# Designing a minibinder against an Agaricus bisporus ricin B lectin domain

The target was a ricin B lectin domain-containing protein from Agaricus bisporus.

Target sequence: MAEQNQIITTGVWKISTGNLWLRVVDKTILLSPTEGGGDHFSMWRLDYNDAEHGNSYIITNVATGINAWAAPPKRILVEAGEATKWEITPTGNGLQHIQWPNENHYWTGGVPIPGPIVLEGLTGQPTQLWKFKWVGDF

Starting binder sequence: SREKMKKIILNFIKYVLDVLAERYGLSDKEVEKVWKKFLKWFKENMANKLDSDKIVDESVKTIKDFANQ

Predicted structure:
Amino acid sequence: MAEQNQIITTGVWKISTGNLWLRVVDKTILLSPTEGGGDHFSMWRLDYNDAEHGNSYIITNVATGINAWAAPPKRILVEAGEATKWEITPTGNGLQHIQWPNENHYWTGGVPIPGPIVLEGLTGQPTQLWKFKWVGDF
Amino acid sequence: SREKMKKIILNFIKYVLDVLAERYGLSDKEVEKVWKKFLKWFKENMANKLDSDKIVDESVKTIKDFANQ
């Protein structure tokens, strides 16, 4: 029986697309060529707690303690603000979409790489497909 | 190779500086000065390191420090 869907539980994760890893620099989410080390800027705390949508998560950078939130018009910022409840949904092969709830706005690797993560409509491009690697409880 | 990974890392750090420059309002001349200072630091401190994770982590910290001066 093929295992397709990873269950994203509350805890600390690293998040990647291809060989590139989500990392905070200042208030911006970039794609790093390395998984990251001990400074925790590449580590993300996921809090699953919104039964209303079933797949809703608050995503917080471990190093900064600040959540990722949707900023107009189509930006994602890691700075003080009201927490966005991101929908994380399986796409197959152990990969996930990260979506602004009820919007056609998905976490998307910027062009050029390693540019800031942006919110774009669903296109199916590889930088909209995210792999979650468990690090540990928090 | 190690040389290819260091080039990839340097390209990443150069982009990090561009992001910081926009946020801190650095002129093109200030960006060039920060980058030259970073490259000197990188040659002196990172040339013999093998751990790519540590190289990226230290380089991001250092370029941010230099850009914020």

All structures and binding effects described here were computed, not measured.

## Variant 1: V56F

V56F, in binder helix 3, gave a large predicted loss against the starting design. Val56 had rested against target Thr34, and with phenylalanine in its place the binder could not be positioned reliably. The aromatic ring was probably too bulky for a space that suited valine.

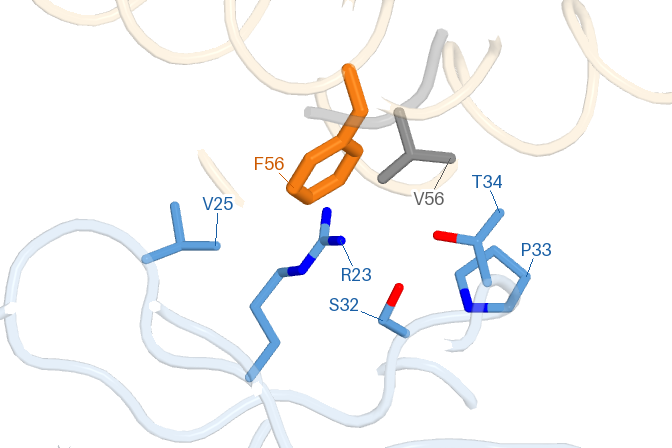
V56F is shown with the old side chain in gray, the new one in orange, and target Arg23, Val25, Ser32, Pro33 and Thr34 in blue. Throughout, dashed lines are the polar contacts of just the one model drawn; a bond that most other predictions lack is treated as absent in the text.

## Variant 2: Y15D and D53Y

Combining Y15D in helix 1 with D53Y in helix 3 produced a predicted loss. Tyr15 had lain against target Leu30 and the Pro114–Pro116 loop, whereas Asp15 only grazed that loop. Tyr53 packed against target Thr34, Gly36 and Gly37 but lacked the hydrogen bonds that Asp53 had made to the backbone of target Glu35 and Gly36. Either their absence or the new charge beside a nonpolar patch could have been responsible.

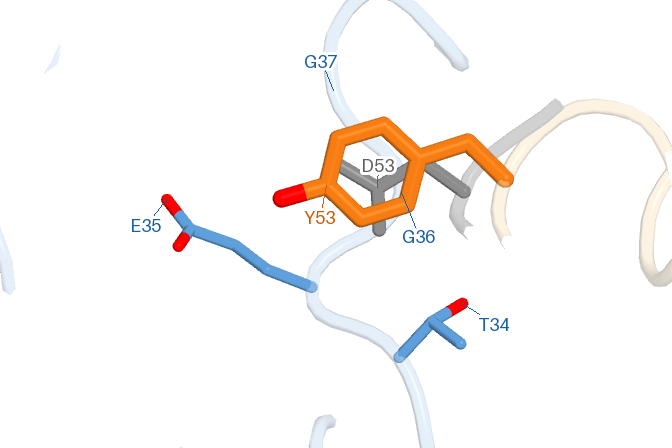
D53Y is shown beside target Thr34, Glu35, Gly36 and Gly37.

## Variant 3: R23Y and V60Y

R23Y in helix 1 and V60Y in helix 3 together brought a large predicted loss, with no dependable model of the complex. Binder Arg23 had formed a salt bridge with target Asp26 and a hydrogen bond to target Thr28, while Val60 had touched target Val25. Tyrosine offered neither arginine's charge nor valine's compactness, so either mutation might have done the damage.

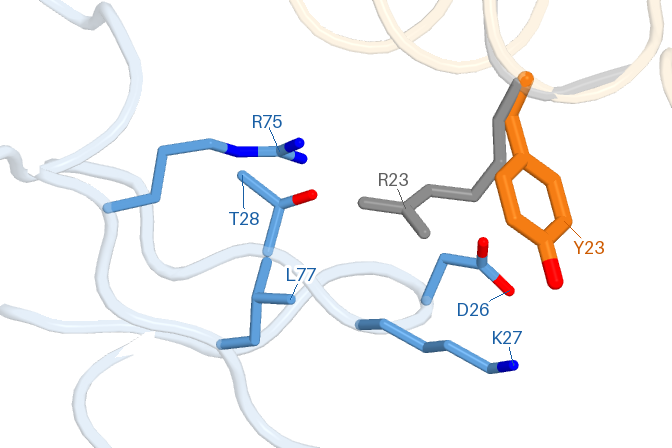
R23Y is overlaid on the earlier design's pose, near target Asp26, Lys27 and Thr28.

## Variant 4: F12W and N68D

F12W in helix 1, paired with N68D in helix 3, led to a large predicted loss and left the binder's placement uncertain. Phe12 had nestled against target Leu30, Leu31, Ser32, Pro33 and Pro114, whereas Asn68 had made no consistent contact. The larger tryptophan ring was therefore the likelier cause, although it was not tested alone.

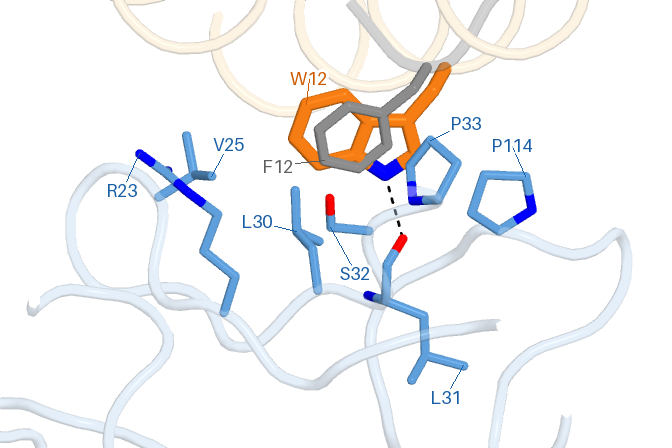
F12W is shown with target Leu30 through Pro33 and Pro114.

## Variant 5: I9K and F12G

The helix 1 mutations I9K and F12G resulted in a large predicted loss, and no convincing bound arrangement emerged. Ile9 had only brushed target Pro33. Glycine at position 12 removed the ring that had covered the target's Leu30–Ser32 strand, and its flexibility may also have weakened the helix.

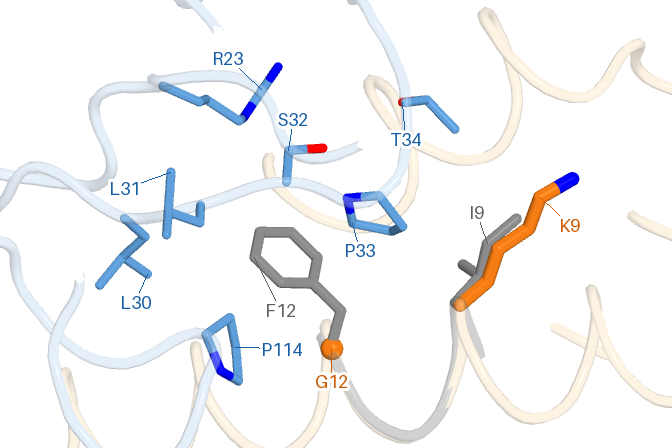
F12G and I9K are overlaid on the earlier design's pose, near target Leu30 through Thr34.

## Variant 6: F12Y and D53N

With F12Y and D53N, the outcome was a large predicted loss. Tyr12 kept the same target neighbors as phenylalanine. Asn53 retained the hydrogen bond to the backbone of target Gly36 but lost that to Glu35, and binder Asp57 lost its bond to target Gly37. A neutral amide may have held this loop less well than a carboxylate, which is a strong acceptor for backbone NH groups, though a cost from tyrosine's hydroxyl could not be excluded.

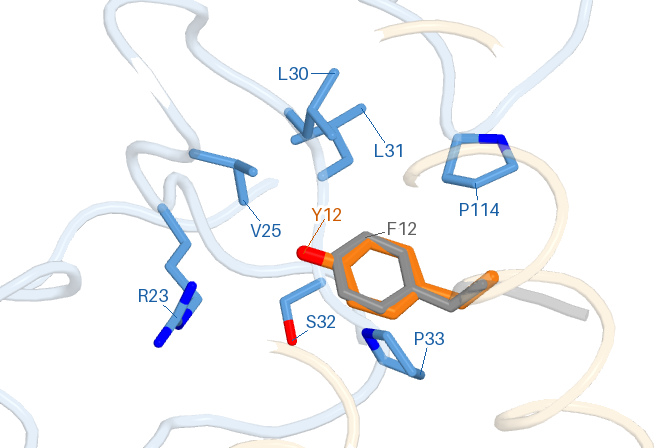
F12Y is shown among target Arg23, Val25, Leu30 through Pro33, and Pro114.

## Variant 7: Y15Q

Y15Q in helix 1 yielded a predicted gain and was carried forward as the running best. Tyrosine had contacted target Leu30, Pro114, Gly115 and Pro116, but glutamine leaned only on Pro114, and binder Phe12 no longer reached that proline. The contacts alone did not explain the gain. Possibly glutamine, being neutral, flexible and favorable in helices, sat more comfortably beside the loop than a rigid ring.

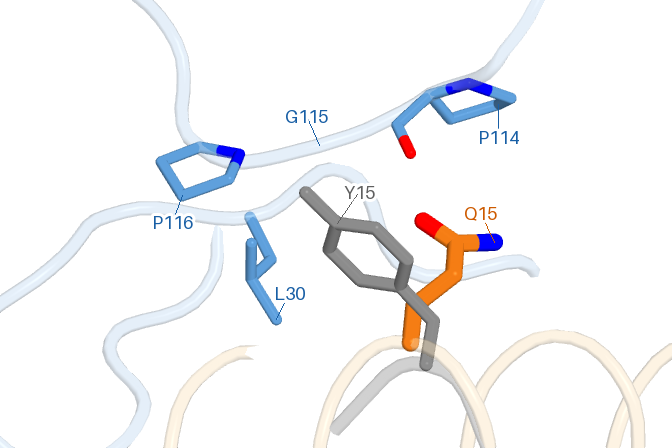
Y15Q is shown with target Leu30, Pro114, Gly115 and Pro116.

## Variant 8: S52P

S52P in helix 3 left predicted binding essentially unchanged and was not kept. Serine and proline both only skimmed target Thr34, suggesting that this position contributed little to the interface.

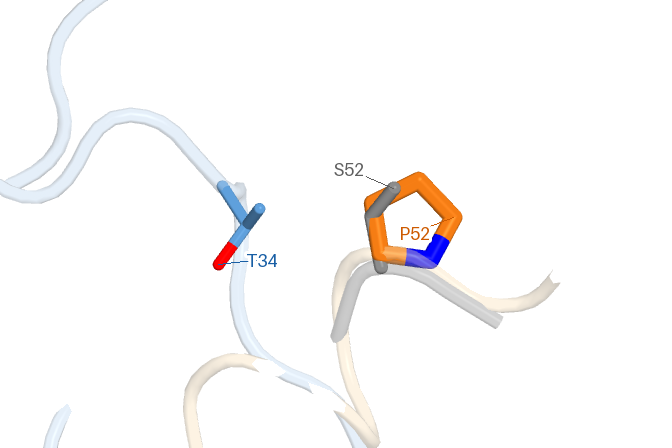
S52P is shown next to target Thr34.

## Variant 9: F12Q and V19F

Introducing F12Q and V19F into helix 1 caused a large predicted loss, without a trustworthy placement on the target. In the running best, Phe12 had contacted target Arg23 and Leu30 through Pro33, and Val19 had met target Leu30 and Pro116. Glutamine may have covered the first patch poorly, while phenylalanine may have crowded the second.

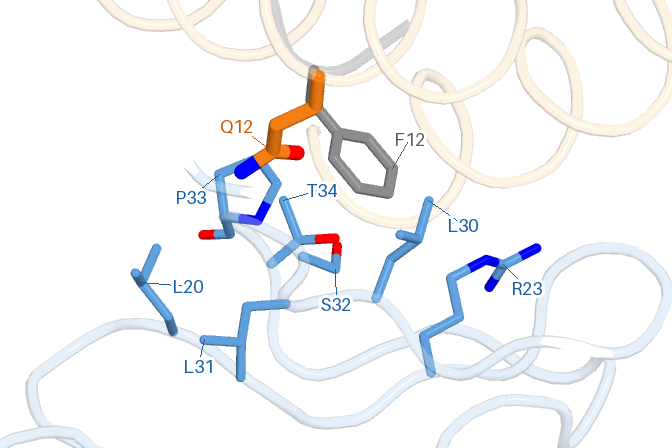
F12Q is overlaid on the earlier design's pose, with target Arg23 and Leu30 through Thr34.

## Variant 10: V19F and V56F

The pair V19F and V56F showed a large predicted loss, and the complex could not be modelled with confidence. Both mutations put rings where valines had fitted, against target Leu30 and Pro116 at position 19 and target Thr34 at position 56. Because V56F had already caused a large predicted loss alone, this variant revealed little about V19F.

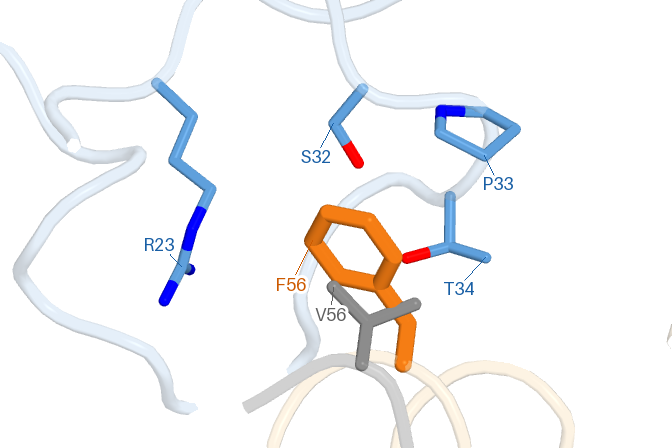
V56F is shown with target Arg23, Ser32, Pro33 and Thr34.

## Variant 11: Y24R and D57A

Y24R in helix 1 and D57A in helix 3 delivered a predicted gain, and both joined Y15Q in the running best. Tyr24 had scarcely reached target Asp26, whereas Arg24 formed a salt bridge with it. Ala57 gave up aspartate's salt bridge to target Arg23 and its hydrogen bond to the backbone of target Gly37, but also removed a negative charge close to target Asp39. Binder Asp53 gained hydrogen bonds to target Thr34 and the Gly37 backbone. Better charge matching was a plausible explanation, but neither mutation could be credited separately.

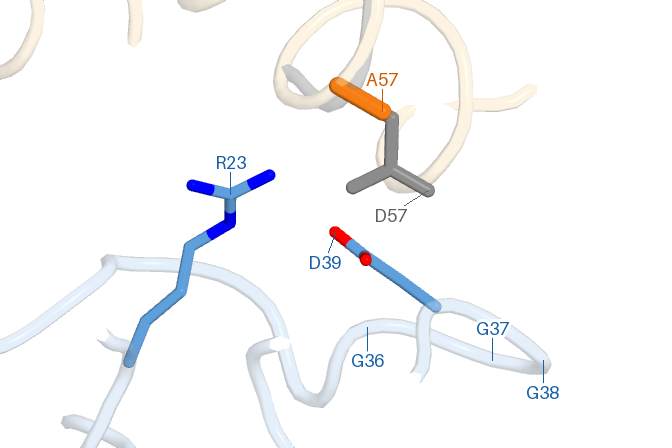
D57A is shown with target Arg23 and Gly36 through Asp39.

## Variant 12: R24N and V60E

R24N with V60E incurred a large predicted loss against the new running best. Asn24 had no lasting contact in place of the salt bridge to target Asp26. Glu60 formed a salt bridge with target Arg23 but gave up valine's packing against that residue and target Val25. Binder Val19 and Leu20 also parted from target Pro116 and Asp26, respectively, and Asp53 lost its hydrogen bond to target Gly36. The new charge pair apparently could not make up for all this.

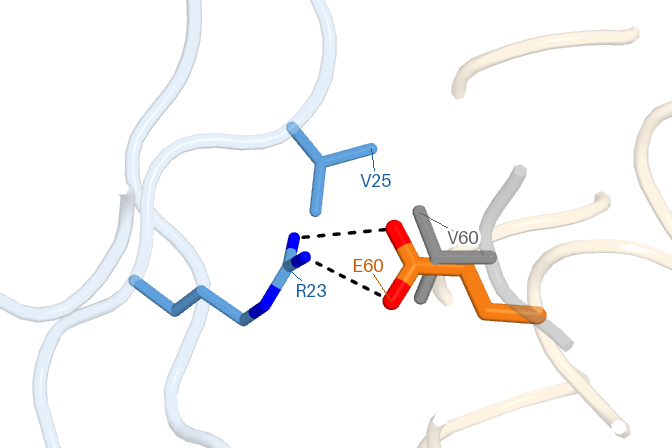
V60E is shown beside target Arg23 and Val25.

## Variant 13: V60M

V60M on its own gave a large predicted loss. Although methionine is hydrophobic, it made only glancing contact with target Arg23 and Val25, where valine had packed. Binder Arg24 lost its salt bridge to target Asp26, Asp53 lost its hold on target Gly36, and binder Lys64 came near the like charge of target Arg23. The longer side chain seemed to disturb the fit well beyond its own position.

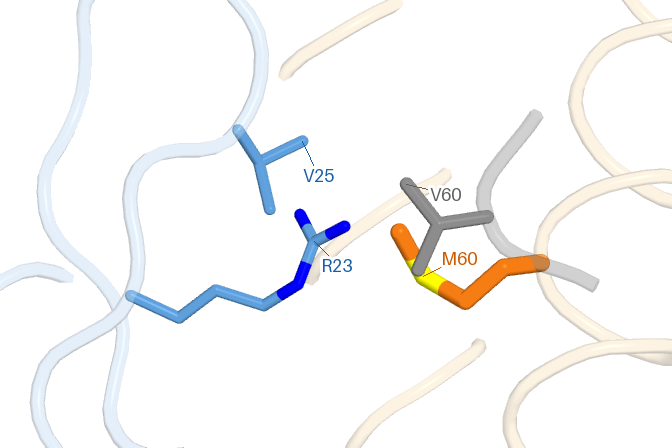
V60M is shown with target Arg23 and Val25.

## Variant 14: S52P

S52P, now made in the binder carrying Arg24 and Ala57, produced no appreciable predicted change. Proline, like serine, lay at the fringe of target Thr34, and the running best kept Ser52.

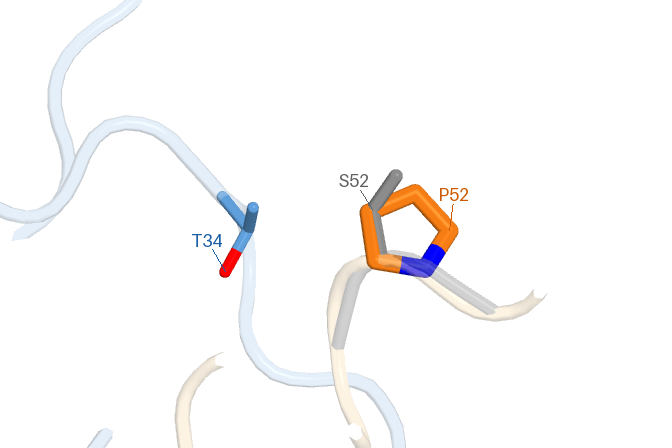
S52P is shown near target Thr34.

## Variant 15: V16F and R24Y

Making V16F and R24Y in helix 1 led to a large predicted loss, with the binding arrangement unresolved. Val16 had sat against target Val25, where a ring may not have fitted. Restoring Tyr24 also removed the charge that had paired with target Asp26, but earlier designs had accommodated that tyrosine, making V16F the stronger suspect.

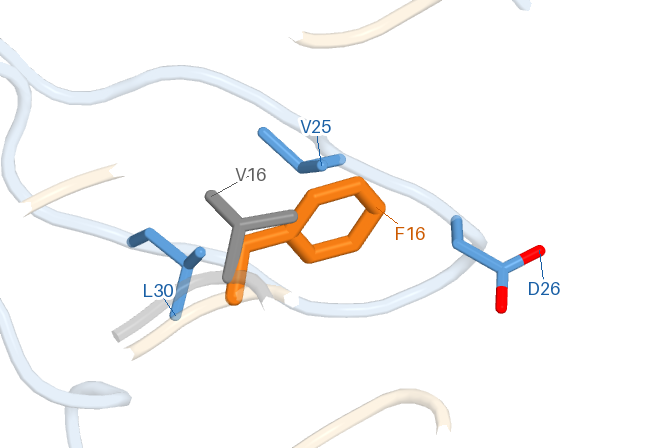
V16F is shown with target Val25, Asp26 and Leu30.

## Variant 16: I9Y

I9Y in helix 1 registered a predicted loss. Tyrosine packed against target Pro33 and Thr34, where isoleucine had hardly met Pro33, and binder Val56 gained contact with target Arg23. However, Asp53 lost its hydrogen bonds to target Thr34 and Gly36, along with its packing against Gly36. The added packing appeared to come at the expense of more valuable interactions with the same loop.

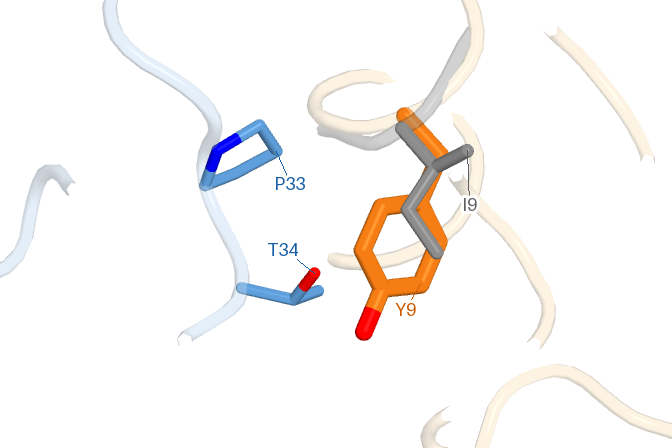
I9Y is shown beside target Pro33 and Thr34.

## Variant 17: I8A and F12Y

For I8A and F12Y in helix 1, the result was a large predicted loss and no reliable bound structure. Ile8 and Phe12 had both pressed against target Pro33. Alanine shortened one side chain, while tyrosine added a polar group to the other. Since Tyr12 had kept its contacts in variant 6, trimming Ile8 may have contributed, although both Tyr12 variants fared poorly.

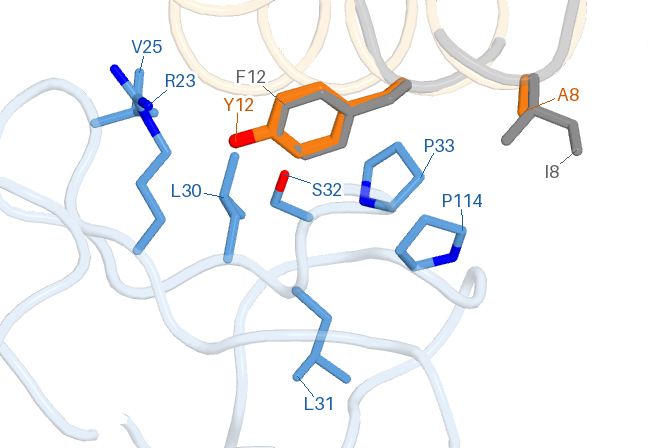
F12Y and I8A are shown with target Arg23, Val25 and Leu30 through Pro33.

## Variant 18: Q15Y and S52T

Q15Y together with S52T brought a large predicted loss, leaving the binder's position in doubt. Gln15 had rested on target Pro114, and Ser52 had only lightly touched target Thr34. The direction agreed with the earlier predicted gain from Y15Q, but the contacts did not explain the size, since the starting design had accommodated Tyr15. Threonine or the intervening mutations may also have mattered.

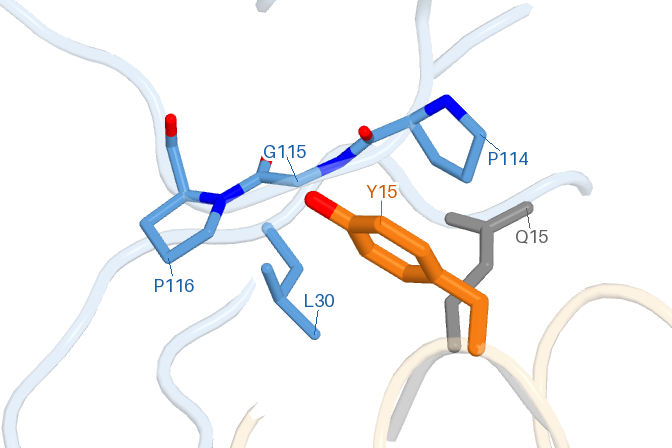
Q15Y is overlaid on the earlier design's pose, with target Leu30, Pro114, Gly115 and Pro116.

## The final design: Y15Q, Y24R and D57A

The best design overall was variant 11, which had a confidently modelled interface and a large predicted gain over the start.

Final binder sequence: SREKMKKIILNFIKQVLDVLAERRGLSDKEVEKVWKKFLKWFKENMANKLDSDKIVAESVKTIKDFANQ

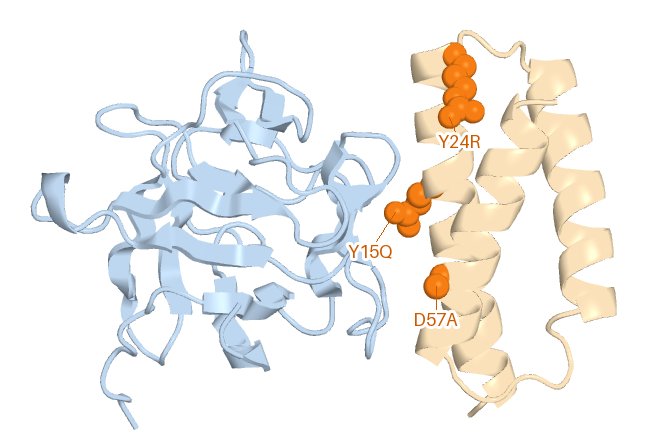
The whole final complex is shown with the target in pale blue, the binder in pale orange and the side chains that differ from the start as orange spheres.

## What the predictions favored

The predictions favored closely fitted hydrophobic side chains at the center of the interface. On helix 1, Phe12 covered target Leu30 through Pro33, flanked by Ile8 on target Pro33, Val16 on target Val25, and Val19 on target Leu30 and Pro116. Every replacement of Phe12 accompanied a large predicted loss, though always alongside another mutation. On helix 3, single mutations supported compact valines at position 56, against target Thr34, and position 60, against target Arg23 and Val25.

Around this center, the favored side chains were mostly polar. Glutamine was preferred to tyrosine at position 15, beside target Pro114. Binder Arg23 and Arg24 supplied positive charge to target Asp26, and Asp53 hydrogen-bonded to the target's Thr34–Gly37 loop. A small, neutral Ala57 near target Asp39 was favored in combination with Arg24.

The predictions argued against aromatic rings in place of the interface valines, most directly at position 56, and against longer side chains at position 60. They also disfavored variants that gained packing or a salt bridge while loosening the hydrogen bonds from position 53, so a new contact was best judged together with the contacts it displaced.